The target is 5-hydroxyisourate hydrolase from Oomycota.

Target sequence: MNRLEVIAQHVMPATAPVTSHVLDTSRGRPAADMRVALERETAPGVWAQIGAGVTNADGRVPGLTTPGQDVVGTCRITFYTQAYFEQTNVAEFFYPSVTIVFRVTEIGGHYHVPLLINPFGYSTYRGS

Starting minibinder sequence: GERERRYTYADFERFLERSGEPPEEMREVFQDVFNQHGGEVSAELFFNLLKFMFDDDFDDVIAAFRAALQ

Predicted structure:
Amino acid sequence: MNRLEVIAQHVMPATAPVTSHVLDTSRGRPAADMRVALERETAPGVWAQIGAGVTNADGRVPGLTTPGQDVVGTCRITFYTQAYFEQTNVAEFFYPSVTIVFRVTEIGGHYHVPLLINPFGYSTYRGS
Amino acid sequence: GERERRYTYADFERFLERSGEPPEEMREVFQDVFNQHGGEVSAELFFNLLKFMFDDDFDDVIAAFRAALQ
């Protein structure tokens, strides 16, 4: 059930199977210009890149995946936080990168994997 | 005024009550953001949290927020 029905008045277009969004909670702004990579496990411990992008001014990653792309399996998304913190002049940070492993089980499904990041903490959840 | 309005988790939750109840885990994630800022966040962070959570057109998010505060 979409708890956001009061906001989601528009007809939903076909969407990419994996999307992400990054918010820098220490600055209070979307995290722009952060590299992001998406990989799928092809054998135990063996990963192949299936998507990549850079966060835009809204903190979204255009083209991380494309509509119709097959992403079923165990995936991991990596946020390259060190370069981001360096370019935003953060003197101290704990995370050279953040990698989140998640399962994609439904063909044609949508999996939104956002990141809330500050220099010494992060959170994620399955969004919509 | 001279200072930007500061927003609490209670302000954020008033919006959530009008939009339906999110899972408890999601509430904890957003509550932790407010806690990291001493219980209050800037207007900039507050509106960016709303936009971030709903992943919808920003104007629609603002309209829903205004309705939730009335």

All structures and binding effects described here were predicted by a model, not measured in a laboratory.

## Variant 1: Asp56

Binder aspartate 56, a loop residue with no steady target contact, was changed to serine. The predicted call was little change in binding, so the starting design remained the baseline. Ser56 made a backbone hydrogen bond to target Arg60, apparently with little net benefit.

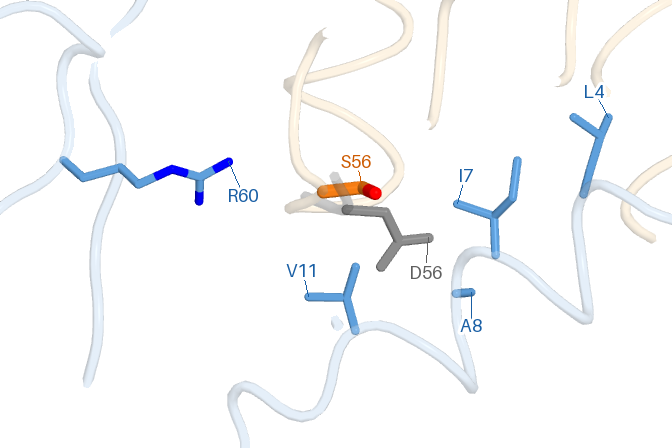
Aspartate 56 to serine near target Ile7 and Arg60, with the old side chain gray, the new one orange and target residues blue. These views use one predicted model apiece and draw its polar contacts as dashes; some don't hold up in repeat predictions, and the text doesn't count them.

## Variant 2: Glu44 and Leu45

In binder helix 3, glutamate 44 went to asparagine and leucine 45 to methionine. Glu44 had formed a salt bridge with target Arg29, while Leu45 rested against target Gly28. Predicted affinity fell far below the baseline. The model could not place the binder reliably, leaving the responsible substitution unclear.

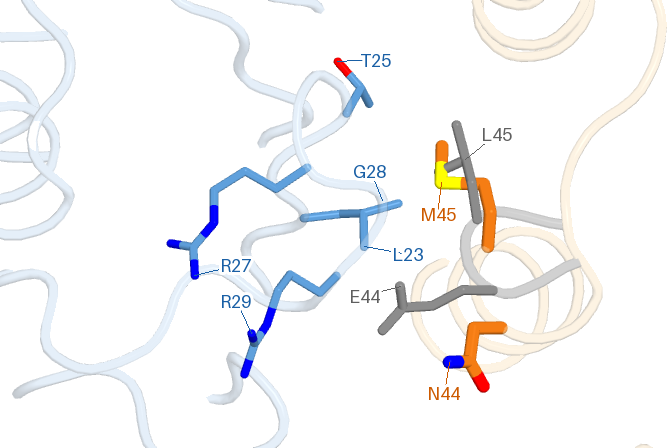
Glutamate 44 to asparagine and leucine 45 to methionine, near target Gly28 and Arg29.

## Variant 3: Asn48

Binder asparagine 48, hydrogen-bonded to the backbone of target Gly28, was changed to tyrosine. Per the model, this probably lowered affinity sharply. No dependable binding arrangement emerged. The bulky ring may have been unable to reproduce the short amide's hydrogen bond.

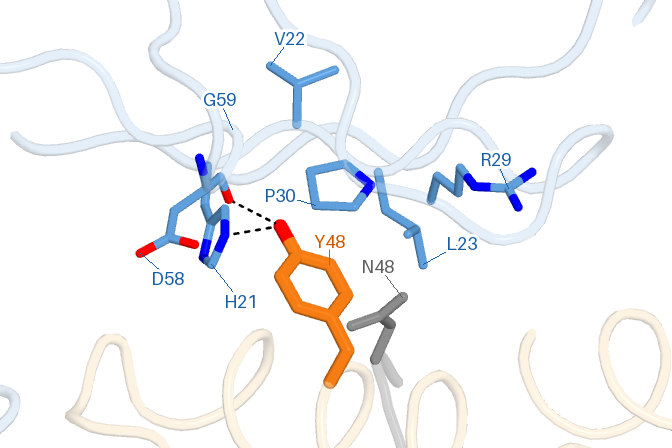
Asparagine 48 to tyrosine, near target Leu23, Arg29 and Pro30.

## Variant 4: Glu44 and Asn48

Glutamate 44 to lysine and asparagine 48 to aspartate altered the binder's partners for target Arg29 and Gly28, respectively. With both introduced, binding was expected to weaken greatly. The binder's placement became uncertain. Lysine may have repelled the arginine, and aspartate lacks asparagine's hydrogen-bond donor, but these effects were not separated.

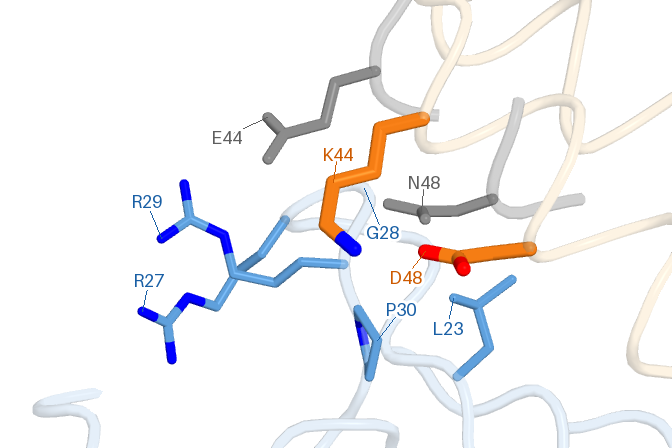
Glutamate 44 to lysine and asparagine 48 to aspartate, near target Gly28 and Arg29.

## Variant 5: Met26 and Val29

In binder helix 2, methionine 26 went to leucine and valine 29 to isoleucine. Both had touched target Tyr125, and Val29 also met target Ser123. The modelled complex was more stable, and this variant became the baseline.

The new side chains kept the same partners, perhaps fitting the tyrosine ring more closely. Elsewhere, binder Gln36 gained a hydrogen bond to target Thr25, and binder Asp56 a salt bridge with target Arg60.

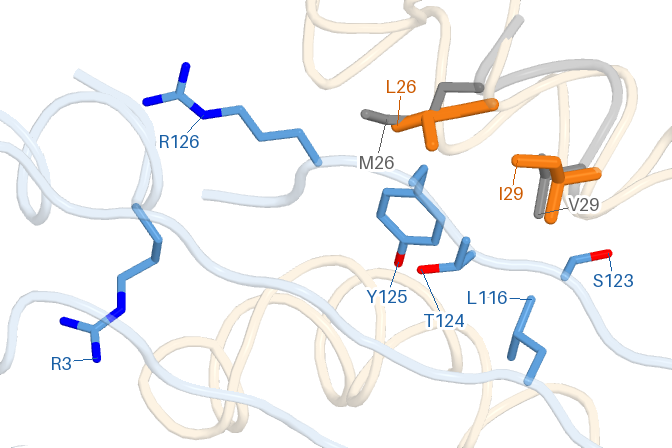
Methionine 26 to leucine and valine 29 to isoleucine, near target Ser123 and Tyr125.

## Variant 6: Glu4 and Leu45

Binder glutamate 4, without a steady target contact, went to aspartate, and leucine 45, against target Gly28, to phenylalanine. The prediction was enhanced binding, and both substitutions were carried forward.

Phe45 covered target Thr25 as well as Gly28. Binder His37 also settled against target Ser26, although Gln36 lost its bond to target Thr25. Since Asp4 found no lasting partner, the broader ring was a plausible contributor, but it was not tested alone.

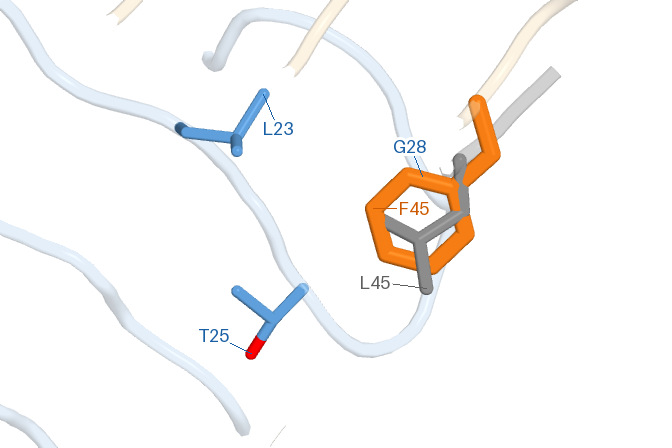
Leucine 45 to phenylalanine, near target Leu23, Thr25 and Gly28.

## Variant 7: Phe30 and Glu44

Binder phenylalanine 30, lying against target Leu116 and Tyr125, went to isoleucine. Glutamate 44, by now only grazing target Arg29, went to aspartate. Computed affinity was roughly maintained, and the baseline stood.

Ile30 had no steady contact, Asp44 brushed target Gly28, and binder Lys51 lost its salt bridge with target Asp58. Binder Ile29 reached target Leu116, possibly compensating for the missing ring.

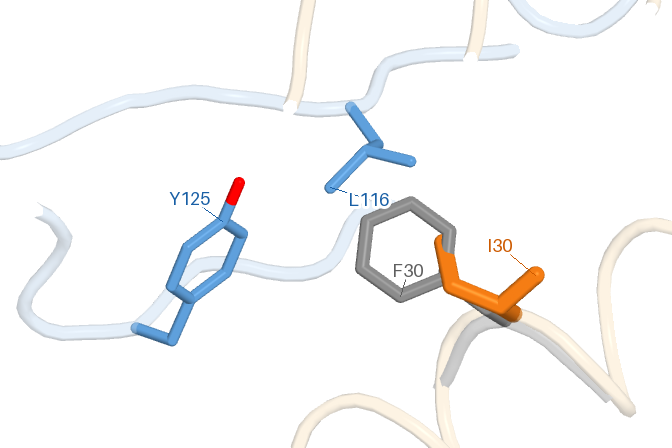
Phenylalanine 30 to isoleucine, near target Leu116 and Tyr125.

## Variant 8: Phe45

Binder phenylalanine 45, covering target Thr25 and Gly28, was changed to tyrosine. According to the model, affinity probably changed little, so Phe45 stayed.

Tyr45 kept both contacts and hydrogen-bonded to the backbone of target Thr25, while binder Val33 lost contact with that threonine. The new bond may only have offset the lost packing and the cost of removing water from a hydroxyl.

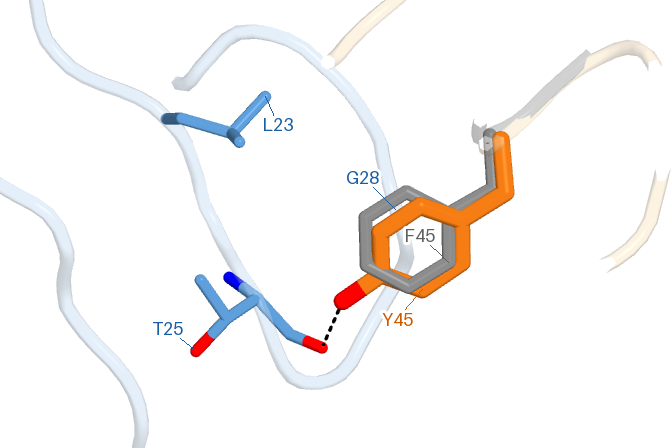
Phenylalanine 45 to tyrosine, near target Leu23, Thr25 and Gly28.

## Variant 9: Phe52

Binder phenylalanine 52 was changed to tryptophan. It had nestled among target His21, Val22, Leu23, Pro114, Leu115, Leu116 and Tyr125. With this substitution, binding was predicted to weaken.

Trp52 hydrogen-bonded to target His21 and Val22 but lost target Leu115 and Tyr125. The binder shifted, giving up its Lys51 salt bridge and the contact between its Leu49 and target Leu23. The larger ring probably fitted this pocket poorly.

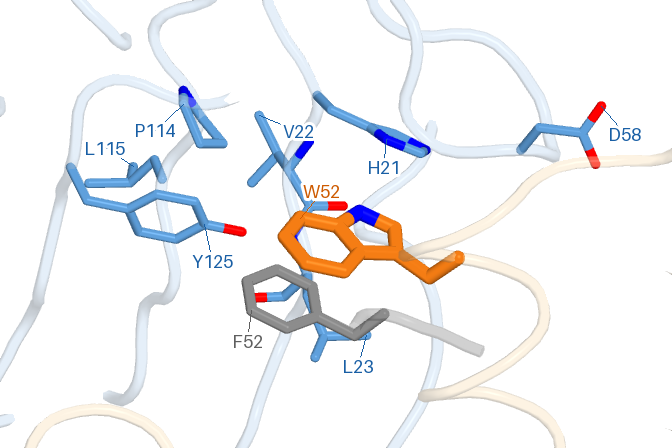
Phenylalanine 52 to tryptophan, near target His21, Leu23, Pro114 and Tyr125.

## Variant 10: Ile29 and Lys51

Binder isoleucine 29, against target Ser123 and Tyr125, went to serine, and lysine 51, paired with target Asp58, to leucine. Afterwards, the computed complex was less stable.

Ser29 only skimmed the target, and Leu51 traded the salt bridge for a backbone hydrogen bond to target Arg60. Reduced nonpolar packing may have mattered, since variant 7 had tolerated losing that bridge, but neither substitution was isolated.

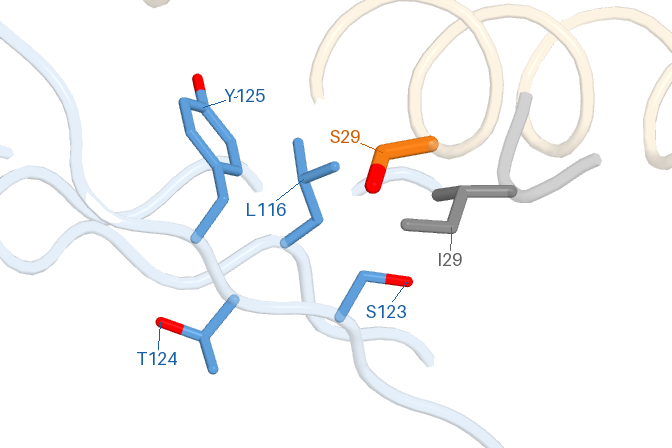
Isoleucine 29 to serine, near target Leu116, Ser123 and Tyr125.

## Variant 11: Phe52

Binder phenylalanine 52, in the pocket between target Leu23 and Leu116, was changed to glutamate. The predicted result was reduced binding.

Glu52 made hydrogen bonds to target His21, His112 and Leu115 but no longer touched target Val22, Leu23 or Tyr125. As with tryptophan, extra hydrogen bonds apparently could not replace phenylalanine's fit, and burying a charge probably added a cost.

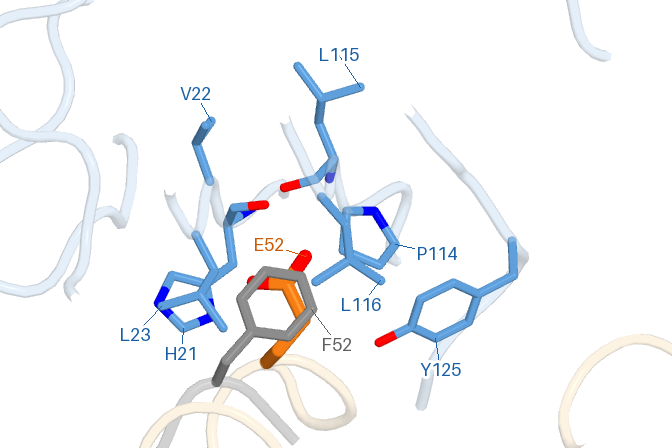
Phenylalanine 52 to glutamate, near target His21, Pro114, Leu115 and Leu116.

## Variant 12: Met53

Binder methionine 53, in only glancing contact with target Tyr125, was changed to phenylalanine. Predicted affinity increased, making this variant the baseline.

Phe53 packed against the tyrosine, and binder Gln36 regained a hydrogen bond to target Asn118 seen in the starting design. The rigid ring likely offered the tyrosine a broader surface than flexible methionine had.

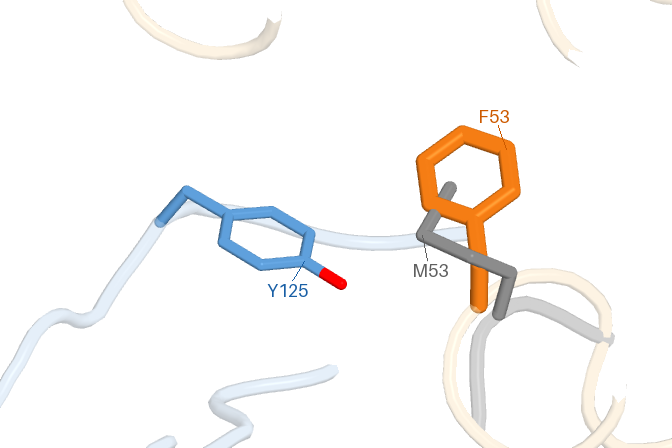
Methionine 53 to phenylalanine, near target Tyr125.

## Variant 13: Ile29 and Phe45

Binder isoleucine 29, touching target Ser123 and Tyr125, went to tryptophan, and phenylalanine 45, touching target Thr25 and Gly28, to histidine. The model indicated that affinity probably dropped steeply.

Trp29 retained only target Ser123 and His45 only target Gly28, and the binder's Lys51 salt bridge disappeared. Excess bulk at one site and a smaller, more polar ring at the other may both have spoiled the packing.

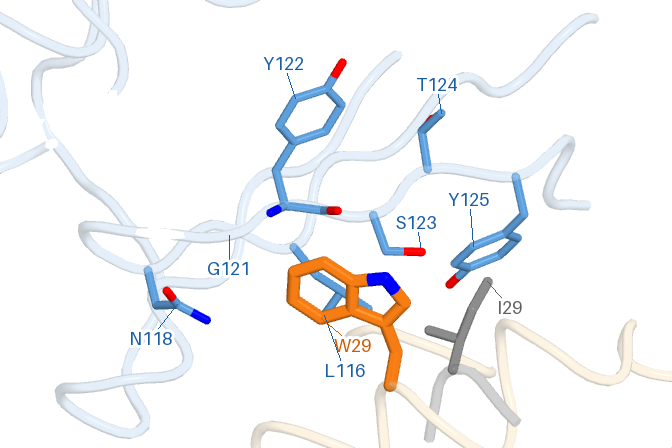
Isoleucine 29 to tryptophan, near target Leu116, Ser123 and Tyr125.

## Variant 14: Asn48

Binder asparagine 48, still bonded to the backbone of target Gly28, was changed to serine. With serine in place, binding was expected to weaken.

Ser48 made only faint contacts, and binder His37 and Phe53 came away from target Ser26 and Tyr125, respectively. Serine can donate a hydrogen bond but was probably too short to make this one.

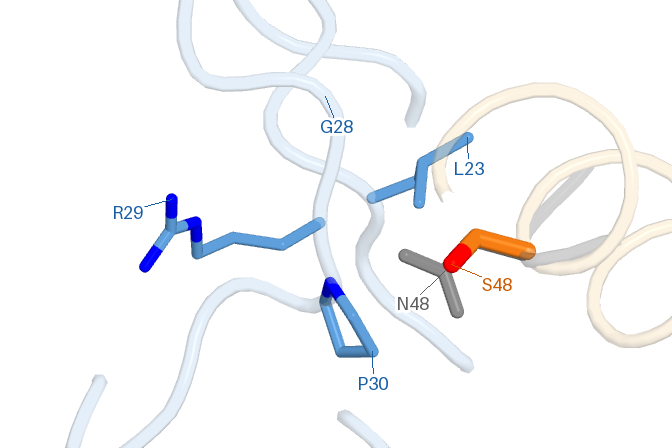
Asparagine 48 to serine, near target Leu23, Gly28, Arg29 and Pro30.

## Variant 15: Glu25 and His37

Binder glutamate 25, with no steady target partner, went to phenylalanine. Histidine 37, which bonded to the backbone of target Thr25 and touched target Ser26, went to asparagine. The modelled complex was about equally stable, and neither substitution was kept.

Asn37 preserved the hydrogen bond without the packing, and Phe25 reached target Tyr125. Binder Leu49 lost target Leu23, so gains and losses may have cancelled.

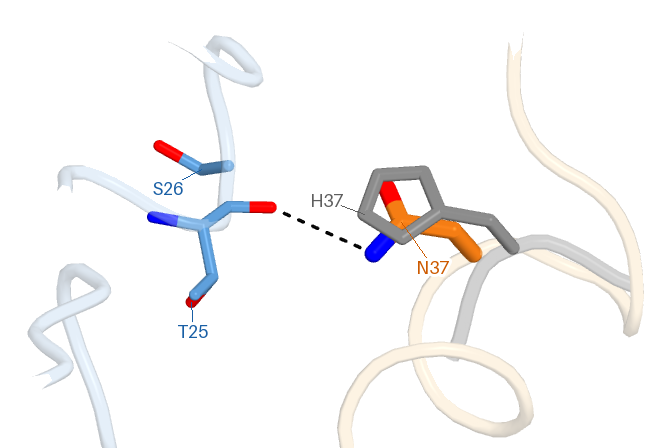
Histidine 37 to asparagine, near target Thr25 and Ser26.

## Variant 16: Phe46 and Ala68

Binder phenylalanine 46 went to valine and alanine 68, in helix 4, to phenylalanine. Neither had consistently touched the target. The predicted call was greatly reduced binding.

The replacements made no steady contact either, yet binder Lys51 and Phe53 lost their partners, and binder Asp57 approached the like-charged target Asp58. Direct contacts could not explain the drop, which may have reflected disturbed packing within the binder.

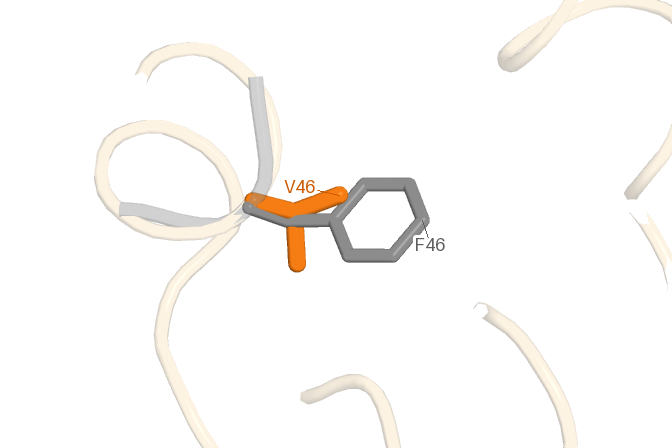
Phenylalanine 46 to valine, with no target residue close enough to draw.

## Variant 17: Glu44 and Lys51

Binder glutamate 44, grazing target Arg29, went to serine, and lysine 51, salt-bridged to target Asp58, to arginine. Predicted affinity stayed near that of the baseline, which was retained.

Ser44 had no lasting contact, and Arg51 only brushed target His21 and Arg60. Neither original charge pairing seemed essential in this background.

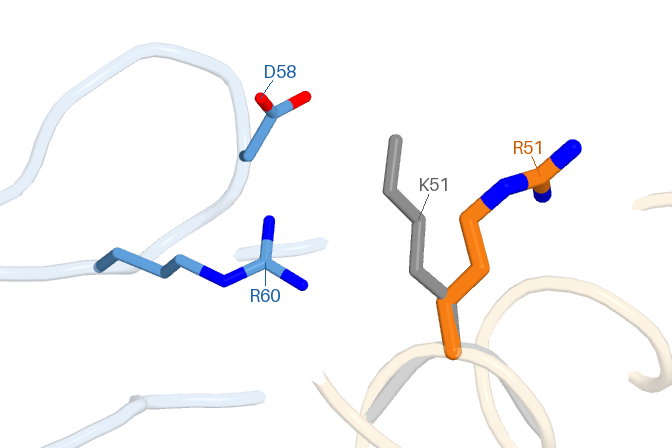
Lysine 51 to arginine, near target Asp58 and Arg60.

## Variant 18: Asn48

Binder asparagine 48, the hydrogen-bond partner of target Gly28, was changed to methionine. Per the model, this probably lowered affinity.

Met48 lay against target Leu23, Arg29 and Pro30, but the hydrogen bond vanished, and binder Phe30, His37 and Leu49 each lost a contact. Nonpolar packing apparently could not replace a well-placed amide.

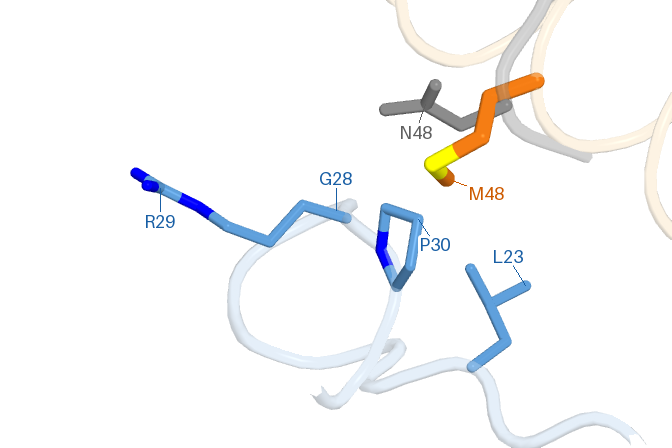
Asparagine 48 to methionine, near target Leu23, Gly28, Arg29 and Pro30.

## What the predictions favored

The best design was variant 12, predicted to bind far better than the start, with a confidently modelled interface. It carried glutamate 4 to aspartate, methionine 26 to leucine, valine 29 to isoleucine, leucine 45 to phenylalanine and methionine 53 to phenylalanine.

Final sequence: GERDRRYTYADFERFLERSGEPPEELREIFQDVFNQHGGEVSAEFFFNLLKFFFDDDFDDVIAAFRAALQ

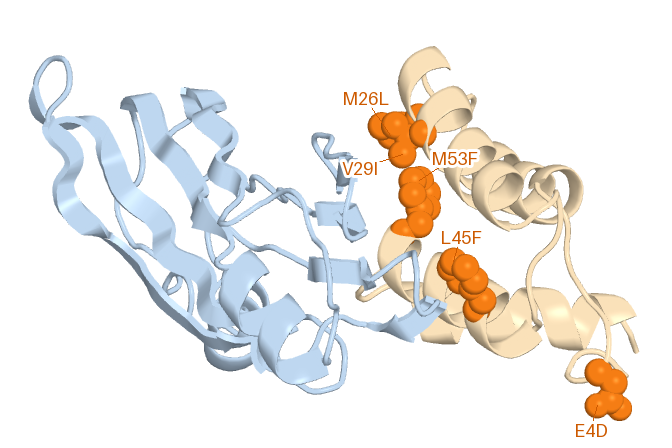
The final complex, with the target pale blue, the binder pale orange and side chains differing from the start as orange spheres.

The predictions favored closely fitted nonpolar side chains on the binder: Phe52 in the pocket lined by target Leu23, Pro114 and Leu116; Leu26, Ile29 and Phe53 around target Tyr125; and phenylalanine or tyrosine at position 45 over target Thr25 and Gly28. They also favored hydrogen bonds to the target backbone, from binder Asn48 and from histidine or asparagine at position 37. The salt bridge to target Asp58 appeared dispensable.

The model argued against replacing binder Asn48 or Phe52, even for additional contacts. Paired substitutions suggested, less firmly, avoiding very small or bulky residues at binder position 29, histidine or methionine at 45, and large size changes at 46 and 68, which may support the binder's fold.